Client: The target is a phage tail protein from Pseudomonadota: MAIINNIRTVSVPSIGKLPLGDKPGTFTPSGIKREHKAGRLAEDGGHTETSVPAKLELSINLLGGVDILAINAVDNEDVTVRLADGHVHLMSQAFVTEPIPVGDGEGKITIMANTSEQIS

The starting antibody Fv, numbered sequentially along each chain, is: VH: EVQLVESGAEVKKPGSSVKVSCKASGDTSRNSAISWVRQAPGQGLEWMGGILRKIGKANYAQKFQGRVTITADESTSTAYMELSSLRSEDTAVYYCARRPEPTYSSSDGYIGTGVWGQGTTVTVSS VL: QSALTQPASVSGSLGQSVTISCTGSSSDFGDGYDLSWYQQHPGKAPNLMIYDDLRGSGVSNRFSGSKSGNTASLTISGLQAEDEADYYCSSRQFLGPWVFGGGTKLTVL

Backbone model:
């Protein structure tokens, strides 16, 4: 499982770049998990493939009166993840799965997408 | 393909109001913010305000606060900008624009087309 | 009113490279800010060229963007006649004001 922890920026088309904390969080690209499937007969043997969704776990800087509701409303948007090394990943049709609770002092959010791709 | 189509040119008298529409269409139409930018003849680009359509939240440049109202109609995918108390210095081309939407690219790291409307010429003359 | 400072004009010869600068304050160029470059030909709407350092759809790889400190740069290599236009930088914070530079007229000699 590849966990990427050098996130520099996260851009959401509807609201712009997210105001990230000092430790922005982690990105897990999407992929395919392959498992060997033993068969009862030799010709039954093979493998199964399971889609692993992309996941983005972020800390949002809540200082300065950030609009949490606008962030939590992100759904069906193509999210861009830029890494400190210059690589860029696209999360297709991403959505918030773990919103920031209203009144919470912690700015943790989880964004998922079925697929992601490195675009630079 | 996403397109922004603005309403037609307007000729207005000083003291009146103008309302420009901006219809977003396309097979990947998304809930991006719509912004309004104007350009007087021979001048640069000037942001007026915008609206986050999904939650109906508008914000305005301080220069236009109190004279501009930006709204959206989700059912028609249309944003509106209304500028009141028109003066001759409000003569300009009025653009709607939306934040760039990422586009899938194999080699060049594209971000999607920064989509602008074609512009609406508003002329304020007596 | 925050302002982004661009030179009023720059020029370059066919086939050469030119760099257009855009200088702002530290409050204009943080990691939470969108930085964009637009090309505008006379009578036309602006066209997105660069968003941060990513090219807009259909934009030639002759165009590149960079940022160092409070200065952003648009570099155009292999200058062609059609590159003659006005160029605007912009900066935008999360749900906040969209700030434009004054524009730079590029003349291709």
């Amino acid at each position: 499982m590849a966990i990427i922890n050098n996130i520099r920026t996260v851009s959401v088309p509807s609201i712009g770049k997210l105001p990230l904390g000092d430790k922005p969080g982690t990105f897990t690209p999407s992929g395919i998990k392959r498992e060997h499937k033993a068969g009862r007969l030799a010709e039954d043997g093979g493998h199964t493939e399971t889609s692993v969704p992309a996941k983005l776990e972020l800390s949002i800087n809540l200082l300065g009166g950030v609009d949490i509701l606008a962030i939590n409303a992100v759904d069906n948007e193509d999210v861009t993840v830029r890494l400190a090394d210059g690589h860029v990943h696209l999360m297709s049709q991403a959505f918030v799965t773990e919103p920031i609770p209203v009144g919470d002092g912690e700015g943790k959010i989880t964004i998922m997408a079925n697929t992601s791709e490195q675009i630079s | 393909e996403v397109q922004l189509v603005e309403s037609g040119a307007e000729v207005k008298k000083p003291g009146s109001s103008v309302k420009v529409s901006c219809k977003a269409s396309g097979d990947t139409s998304r809930n991006s913010a719509i912004s309004w930018v104007r350009q007087a003849p021979g001048q640069g680009l000037e942001w007026m305000g915008g609206i986050l359509r999904k939650i109906g939240k508008a914000n305005y440049a301080q220069k236009f606060q109190g004279r501009v109202t930006i709204t959206a109609d989700e059912s028609t995918s249309t944003a509106y900008m209304e500028l009141s108390s028109l003066r001759s210095e409000d003569t300009a081309v009025y653009y709607c624009a939306r934040r760039p939407e990422p586009t899938y690219s194999s080699s060049d790291g594209y971000i999607g087309t920064g989509v602008w409307g074609q512009g609406t010429t508003v002329t304020v003359s007596s | 009113q925050s302002a982004l400072t661009q030179p009023a004009s720059v020029s370059g010869s066919l086939g050469q490279s030119v760099t257009i600068s855009c200088t702002g304050s530290s409050s204009d160029f943080g990691d939470g800010y969108d930085l964009s470059w637009y090309q505008q030909h006379p009578g036309k709407a602006p066209n997105l060229m660069i968003y941060d350092d990513l090219r807009g759809s259909g934009v030639s790889n002759r165009f590149s963007g960079s940022k160092s400190g409070n200065t952003a740069s648009l570099t155009i290599s292999g200058l062609q006649a059609e590159d003659e236009a006005d160029y605007y930088c912009s900066s935008r914070q999360f749900l906040g004001p969209w700030v434009f530079g004054g524009g730079t007229k590029l003349t291709v000699l």

Every structure and binding outcome here is a prediction from a modeled interface, not a measurement.

What does heavy-chain S106→T do to binding?

Consultant: Predicted binding holds steady, so the baseline stays. Neither side chain makes lasting target contact from this CDR-H3 position. Salt bridges to target D78 and R8 drop out elsewhere, at no evident cost.

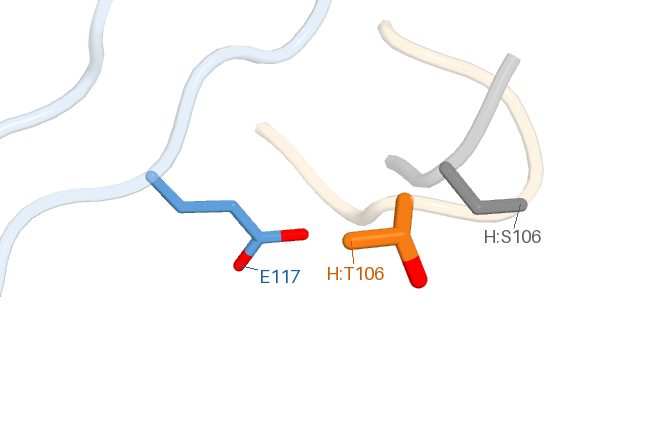
Heavy-chain S106→T with target E117, showing the old side chain in gray, the new one in orange and the target in blue. In every panel, a dashed line is a polar contact in that particular model; the text counts only contacts that most of the models share.

Client: Is the heavy-chain E101→T variant a weaker or stronger partner?

Consultant: Stronger, the predictions suggest, and it becomes the baseline. Both side chains rest against target P13, but their neighbors adjust. Heavy-chain R99 gains a hydrogen bond to the target's I15 backbone, and heavy-chain P102 and Y110 meet target S11 and T80 respectively, while contacts with target D78 go. A shorter, uncharged residue may let CDR-H3 settle better.

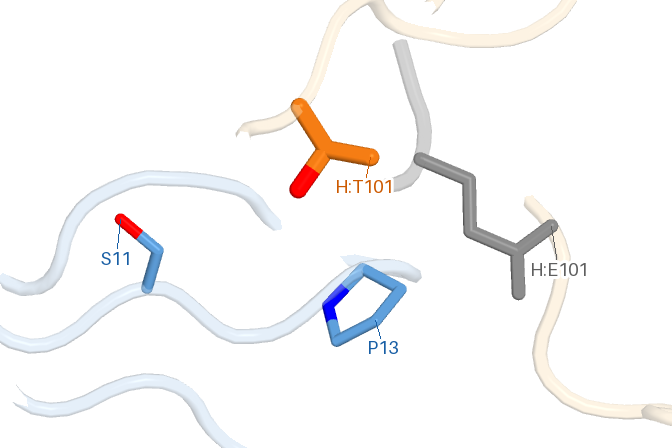
Heavy-chain E101→T with target S11 and P13, the old binder laid onto the new pose.

Client: Does heavy-chain P102→F / light-chain L95→S gain or lose affinity against the baseline?

Consultant: It loses predicted affinity and is set aside. Phenylalanine keeps proline's contact with target S11 and adds T80. Serine gives up leucine's packing against target I15 and only grazes G65, V66 and D67. Losing that hydrophobic contact or proline's rigidity could hurt, but the two effects cannot be separated.

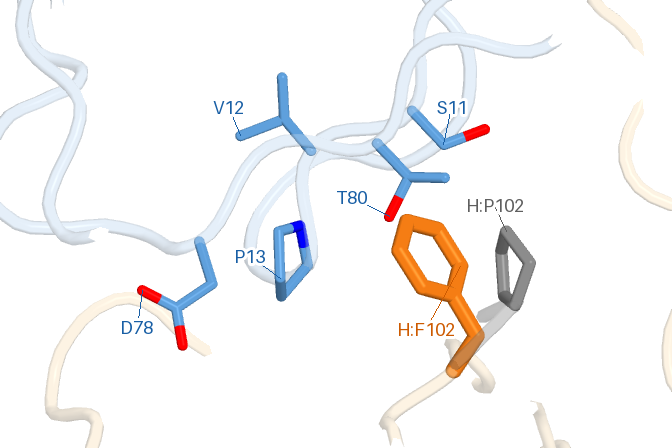
Heavy-chain P102→F with target S11, P13, D78 and T80.

Client: How would you sort heavy-chain S32→N: stronger binder, weaker binder or no change?

Consultant: No predicted change, so serine stays. Either small polar residue in CDR-H1 merely brushes target S14. Heavy-chain R30 regains its salt bridge to target D78 while CDR-H3 loses contacts with target I15 and S11, perhaps an even trade.

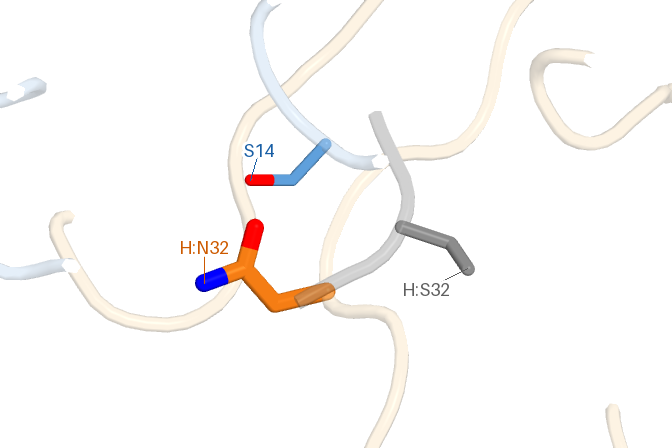
Heavy-chain S32→N with target S14.

Client: What does heavy-chain S32→Y do to binding?

Consultant: It greatly strengthens predicted binding and joins the baseline. Where serine hardly reaches target S14, tyrosine lies against target P13, and heavy-chain Y104 also picks up target L90. Aromatic rings pair well with proline, which may explain why tyrosine helps where asparagine does not.

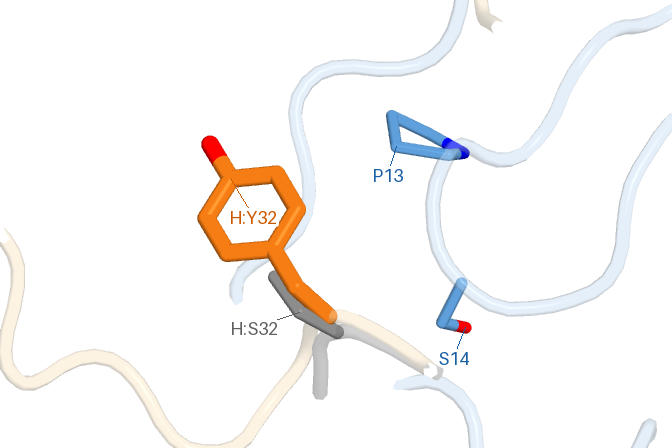
Heavy-chain S32→Y with target P13 and S14.

Client: Is the heavy-chain Y110→T variant a weaker or stronger partner?

Consultant: Far weaker, as modeled, so tyrosine stays. Its ring covers T80, V88 and I119 on the target's strands, whereas threonine holds no steady contact. It is probably too short to reach this largely hydrophobic patch.

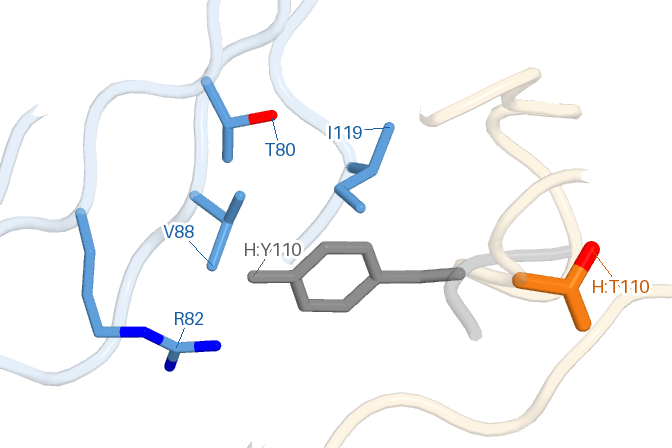
Heavy-chain Y110→T with target T80, R82, V88 and I119.

Client: Does heavy-chain Y104→E / light-chain L95→D gain or lose affinity?

Consultant: It loses a great deal of computed affinity, and neither swap is kept. Glutamate forfeits tyrosine's packing against target L90 and I119. Aspartate abandons target I15 and hydrogen-bonds to the backbone of target D67, bringing two negative charges close. Both swaps replace nonpolar packing with charge, so either or both could be responsible.

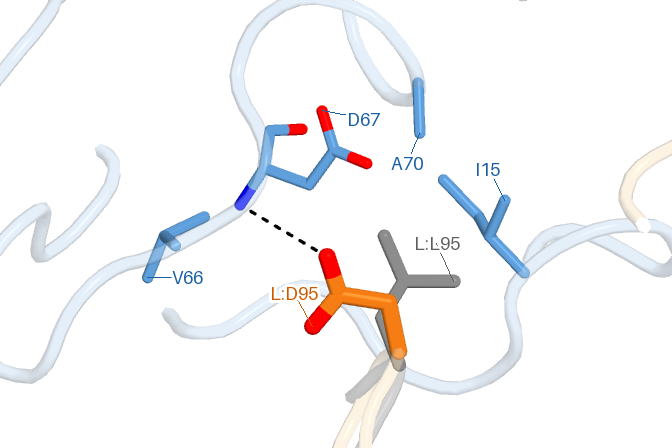
Light-chain L95→D with target I15, V66, D67 and A70.

Client: Which bin takes light-chain Y33→D / D53→K: stronger, weaker or unchanged?

Consultant: Much weaker in prediction, so the baseline stands. There, light-chain Y33 makes a backbone hydrogen bond with target K17, and light-chain D53 forms a salt bridge with target R82. The variant cannot be placed reliably, so its contacts are unknown. Lysine repelling that arginine is plausible, but neither swap is seen alone.

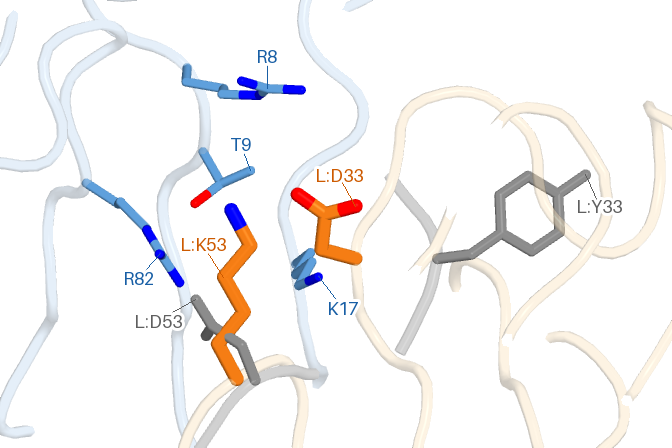
Light-chain Y33→D / D53→K laid onto the baseline's pose, with target R8, T9, K17 and R82.

Client: What does heavy-chain N31→S do to binding?

Consultant: Nothing notable is predicted, and asparagine stays. Its packing against target E77 fades to a light touch on E77 and S14. The salt bridge from heavy-chain R30 to target D78 returns, possibly compensating.

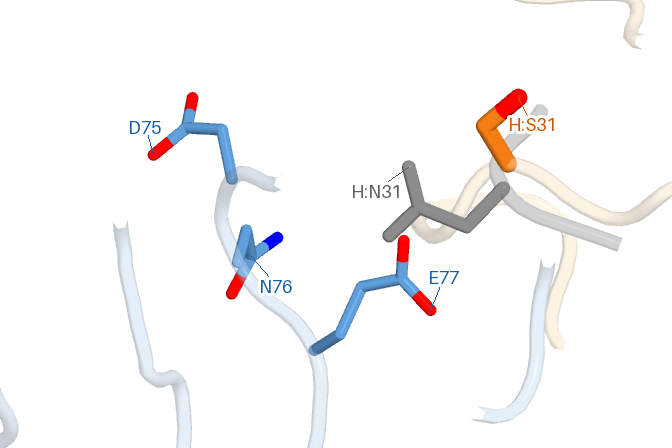
Heavy-chain N31→S with target D75, N76 and E77.

Client: Is the light-chain Y51→A variant a weaker or stronger partner?

Consultant: It is predicted to be far weaker and is dropped. This framework tyrosine only skims target S11 and K17, and alanine loses even that. Such slight contacts do not explain so large a loss. The ring may brace nearby loops, since heavy-chain P102 also parts from target S11.

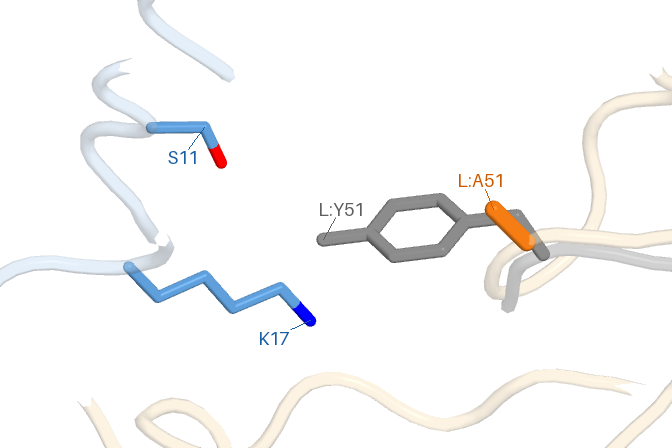
Light-chain Y51→A with target S11 and K17.

Client: Does light-chain F94→W gain or lose affinity?

Consultant: Modeled affinity falls sharply, so phenylalanine stays. From CDR-L3 it nestles among target I15, P19, V66 and I71. Tryptophan loses P19 and adds target D67 and A70, while heavy-chain Y110 leaves target T80. The larger ring may fit this hydrophobic pocket only by disturbing other packing.

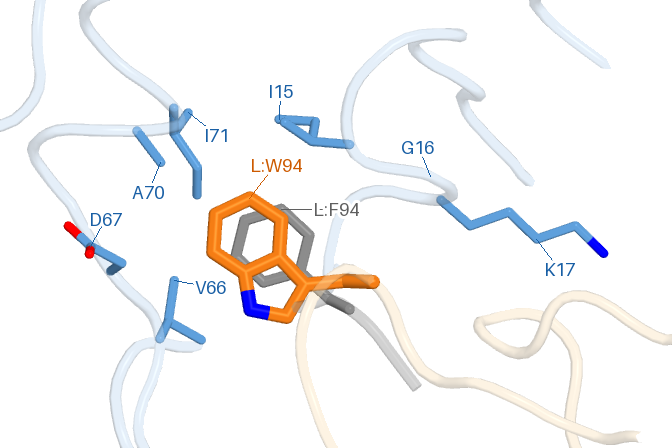
Light-chain F94→W with target I15, V66, D67, A70 and I71.

Client: Sort heavy-chain P102→N: stronger, weaker or no change.

Consultant: A much weaker predicted binder, so proline remains. Asparagine trades target S11 for P13 and hydrogen-bonds to target T80 and the D78 backbone. However, heavy-chain T101, Y104 and Y110 lose target P13, L90 and T80 respectively. Proline probably shapes CDR-H3 for that packing, consistent with the earlier variant carrying phenylalanine here.

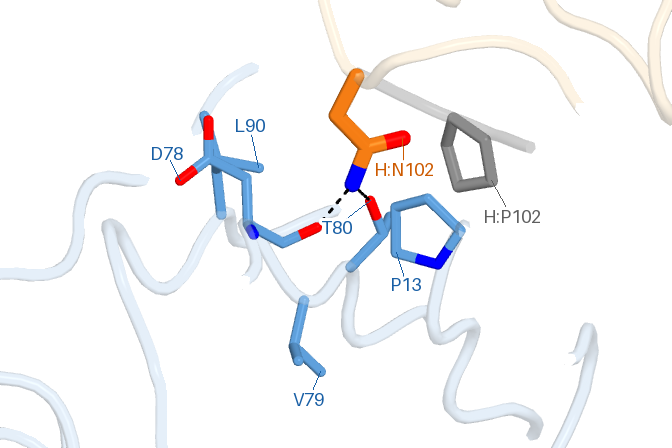
Heavy-chain P102→N with target P13, D78, T80 and L90, the old binder laid onto the new pose.

Client: What does light-chain D52→E do to binding?

Consultant: It severely weakens predicted binding and is not kept. Both acids form a salt bridge from CDR-L2 to target K17, though light-chain D31 loses its packing against target R8. The contacts leave the size of the loss unexplained; the extra methylene may strain the pairing.

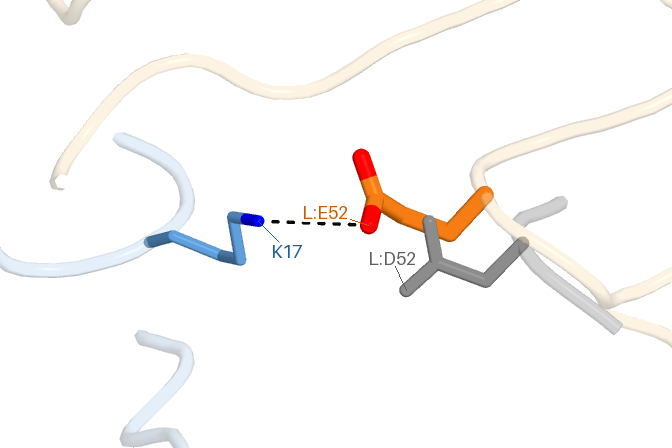
Light-chain D52→E with target K17.

Client: Is the light-chain D52→Y variant a weaker or stronger partner?

Consultant: Far weaker, by prediction, so aspartate stays. The salt bridge to target K17 gives way to a hydrogen bond with target S11 and packing against R82. The pose shifts, and heavy-chain I55, R99 and P102 lose packing. Taken with glutamate, this suggests that both charge and short length matter here.

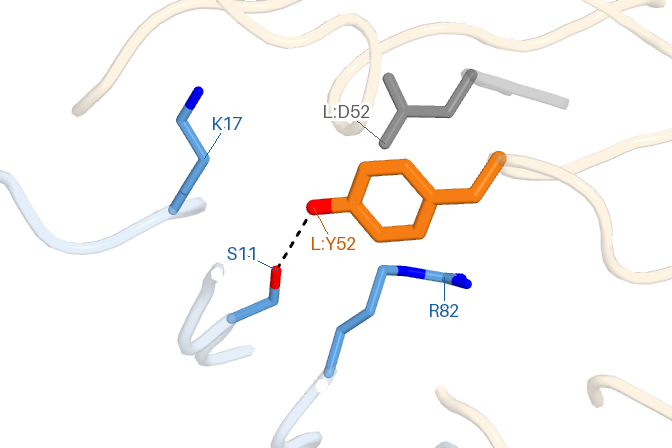
Light-chain D52→Y with target S11, K17 and R82.

Client: Does heavy-chain K57→H / light-chain Q93→Y gain or lose affinity?

Consultant: It gains predicted affinity, and both swaps enter the baseline. In CDR-H2, histidine replaces lysine's salt bridge to target D67 with a hydrogen bond and leans on L69 in the target's helix. In CDR-L3, tyrosine reaches target P19, where glutamine has no stable contact. The added ring packing may help, but neither swap can take the credit alone.

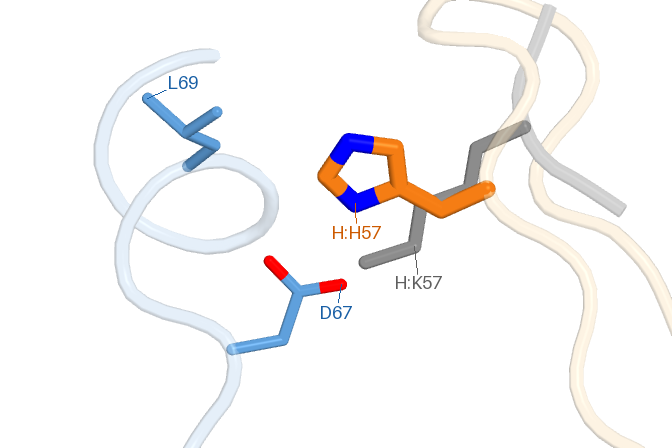
Heavy-chain K57→H with target D67 and L69.

Client: Where does light-chain F94→Y belong: stronger, weaker or unchanged?

Consultant: Unchanged, as computed, so phenylalanine is retained. Tyrosine keeps target I15, P19, V66 and I71 and adds a hydrogen bond to the target's D67 backbone. That bond may only repay the cost of taking the hydroxyl out of water.

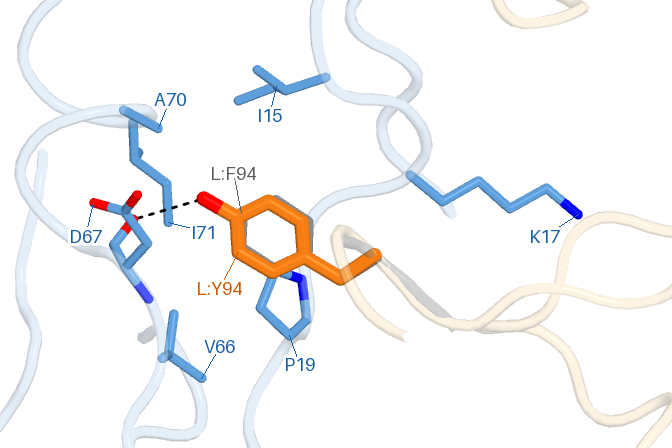
Light-chain F94→Y with target I15, P19, V66, D67 and I71.

Client: Which design ranks best overall?

Consultant: The one carrying heavy-chain S32→Y / K57→H / E101→T and light-chain Q93→Y, predicted to bind far better than the start: VH: EVQLVESGAEVKKPGSSVKVSCKASGDTSRNYAISWVRQAPGQGLEWMGGILRKIGHANYAQKFQGRVTITADESTSTAYMELSSLRSEDTAVYYCARRPTPTYSSSDGYIGTGVWGQGTTVTVSS VL: QSALTQPASVSGSLGQSVTISCTGSSSDFGDGYDLSWYQQHPGKAPNLMIYDDLRGSGVSNRFSGSKSGNTASLTISGLQAEDEADYYCSSRYFLGPWVFGGGTKLTVL

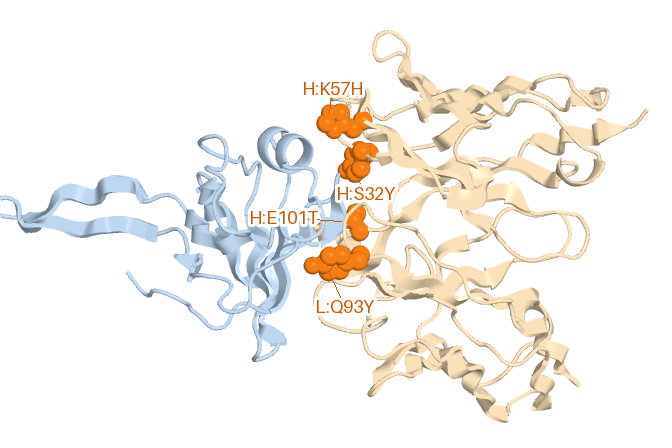
The whole final complex, with the target pale blue, the binder pale orange and side chains that differ from the start as orange spheres.

Client: What does this target want from a binder?

Consultant: The predictions favor rings on its nonpolar patches: heavy-chain Y32 on target P13, and heavy-chain Y110 on target V88 and I119. Light-chain position 94 suits phenylalanine or tyrosine, among target I15, P19, V66 and I71. They also favor a short acid at light-chain 52 for target K17, with heavy-chain T101 and P102 and light-chain Y51 apparently supporting the loops. Paired swaps give less certain support to rings at heavy-chain 57 and 104 and light-chain 33 and 93, leucine at light-chain 95, and an acid at light-chain 53 facing target R82.

They disfavor replacing those rings with small or charged residues, putting tryptophan at light-chain 94, lengthening light-chain D52, and buying new hydrogen bonds at the expense of existing packing.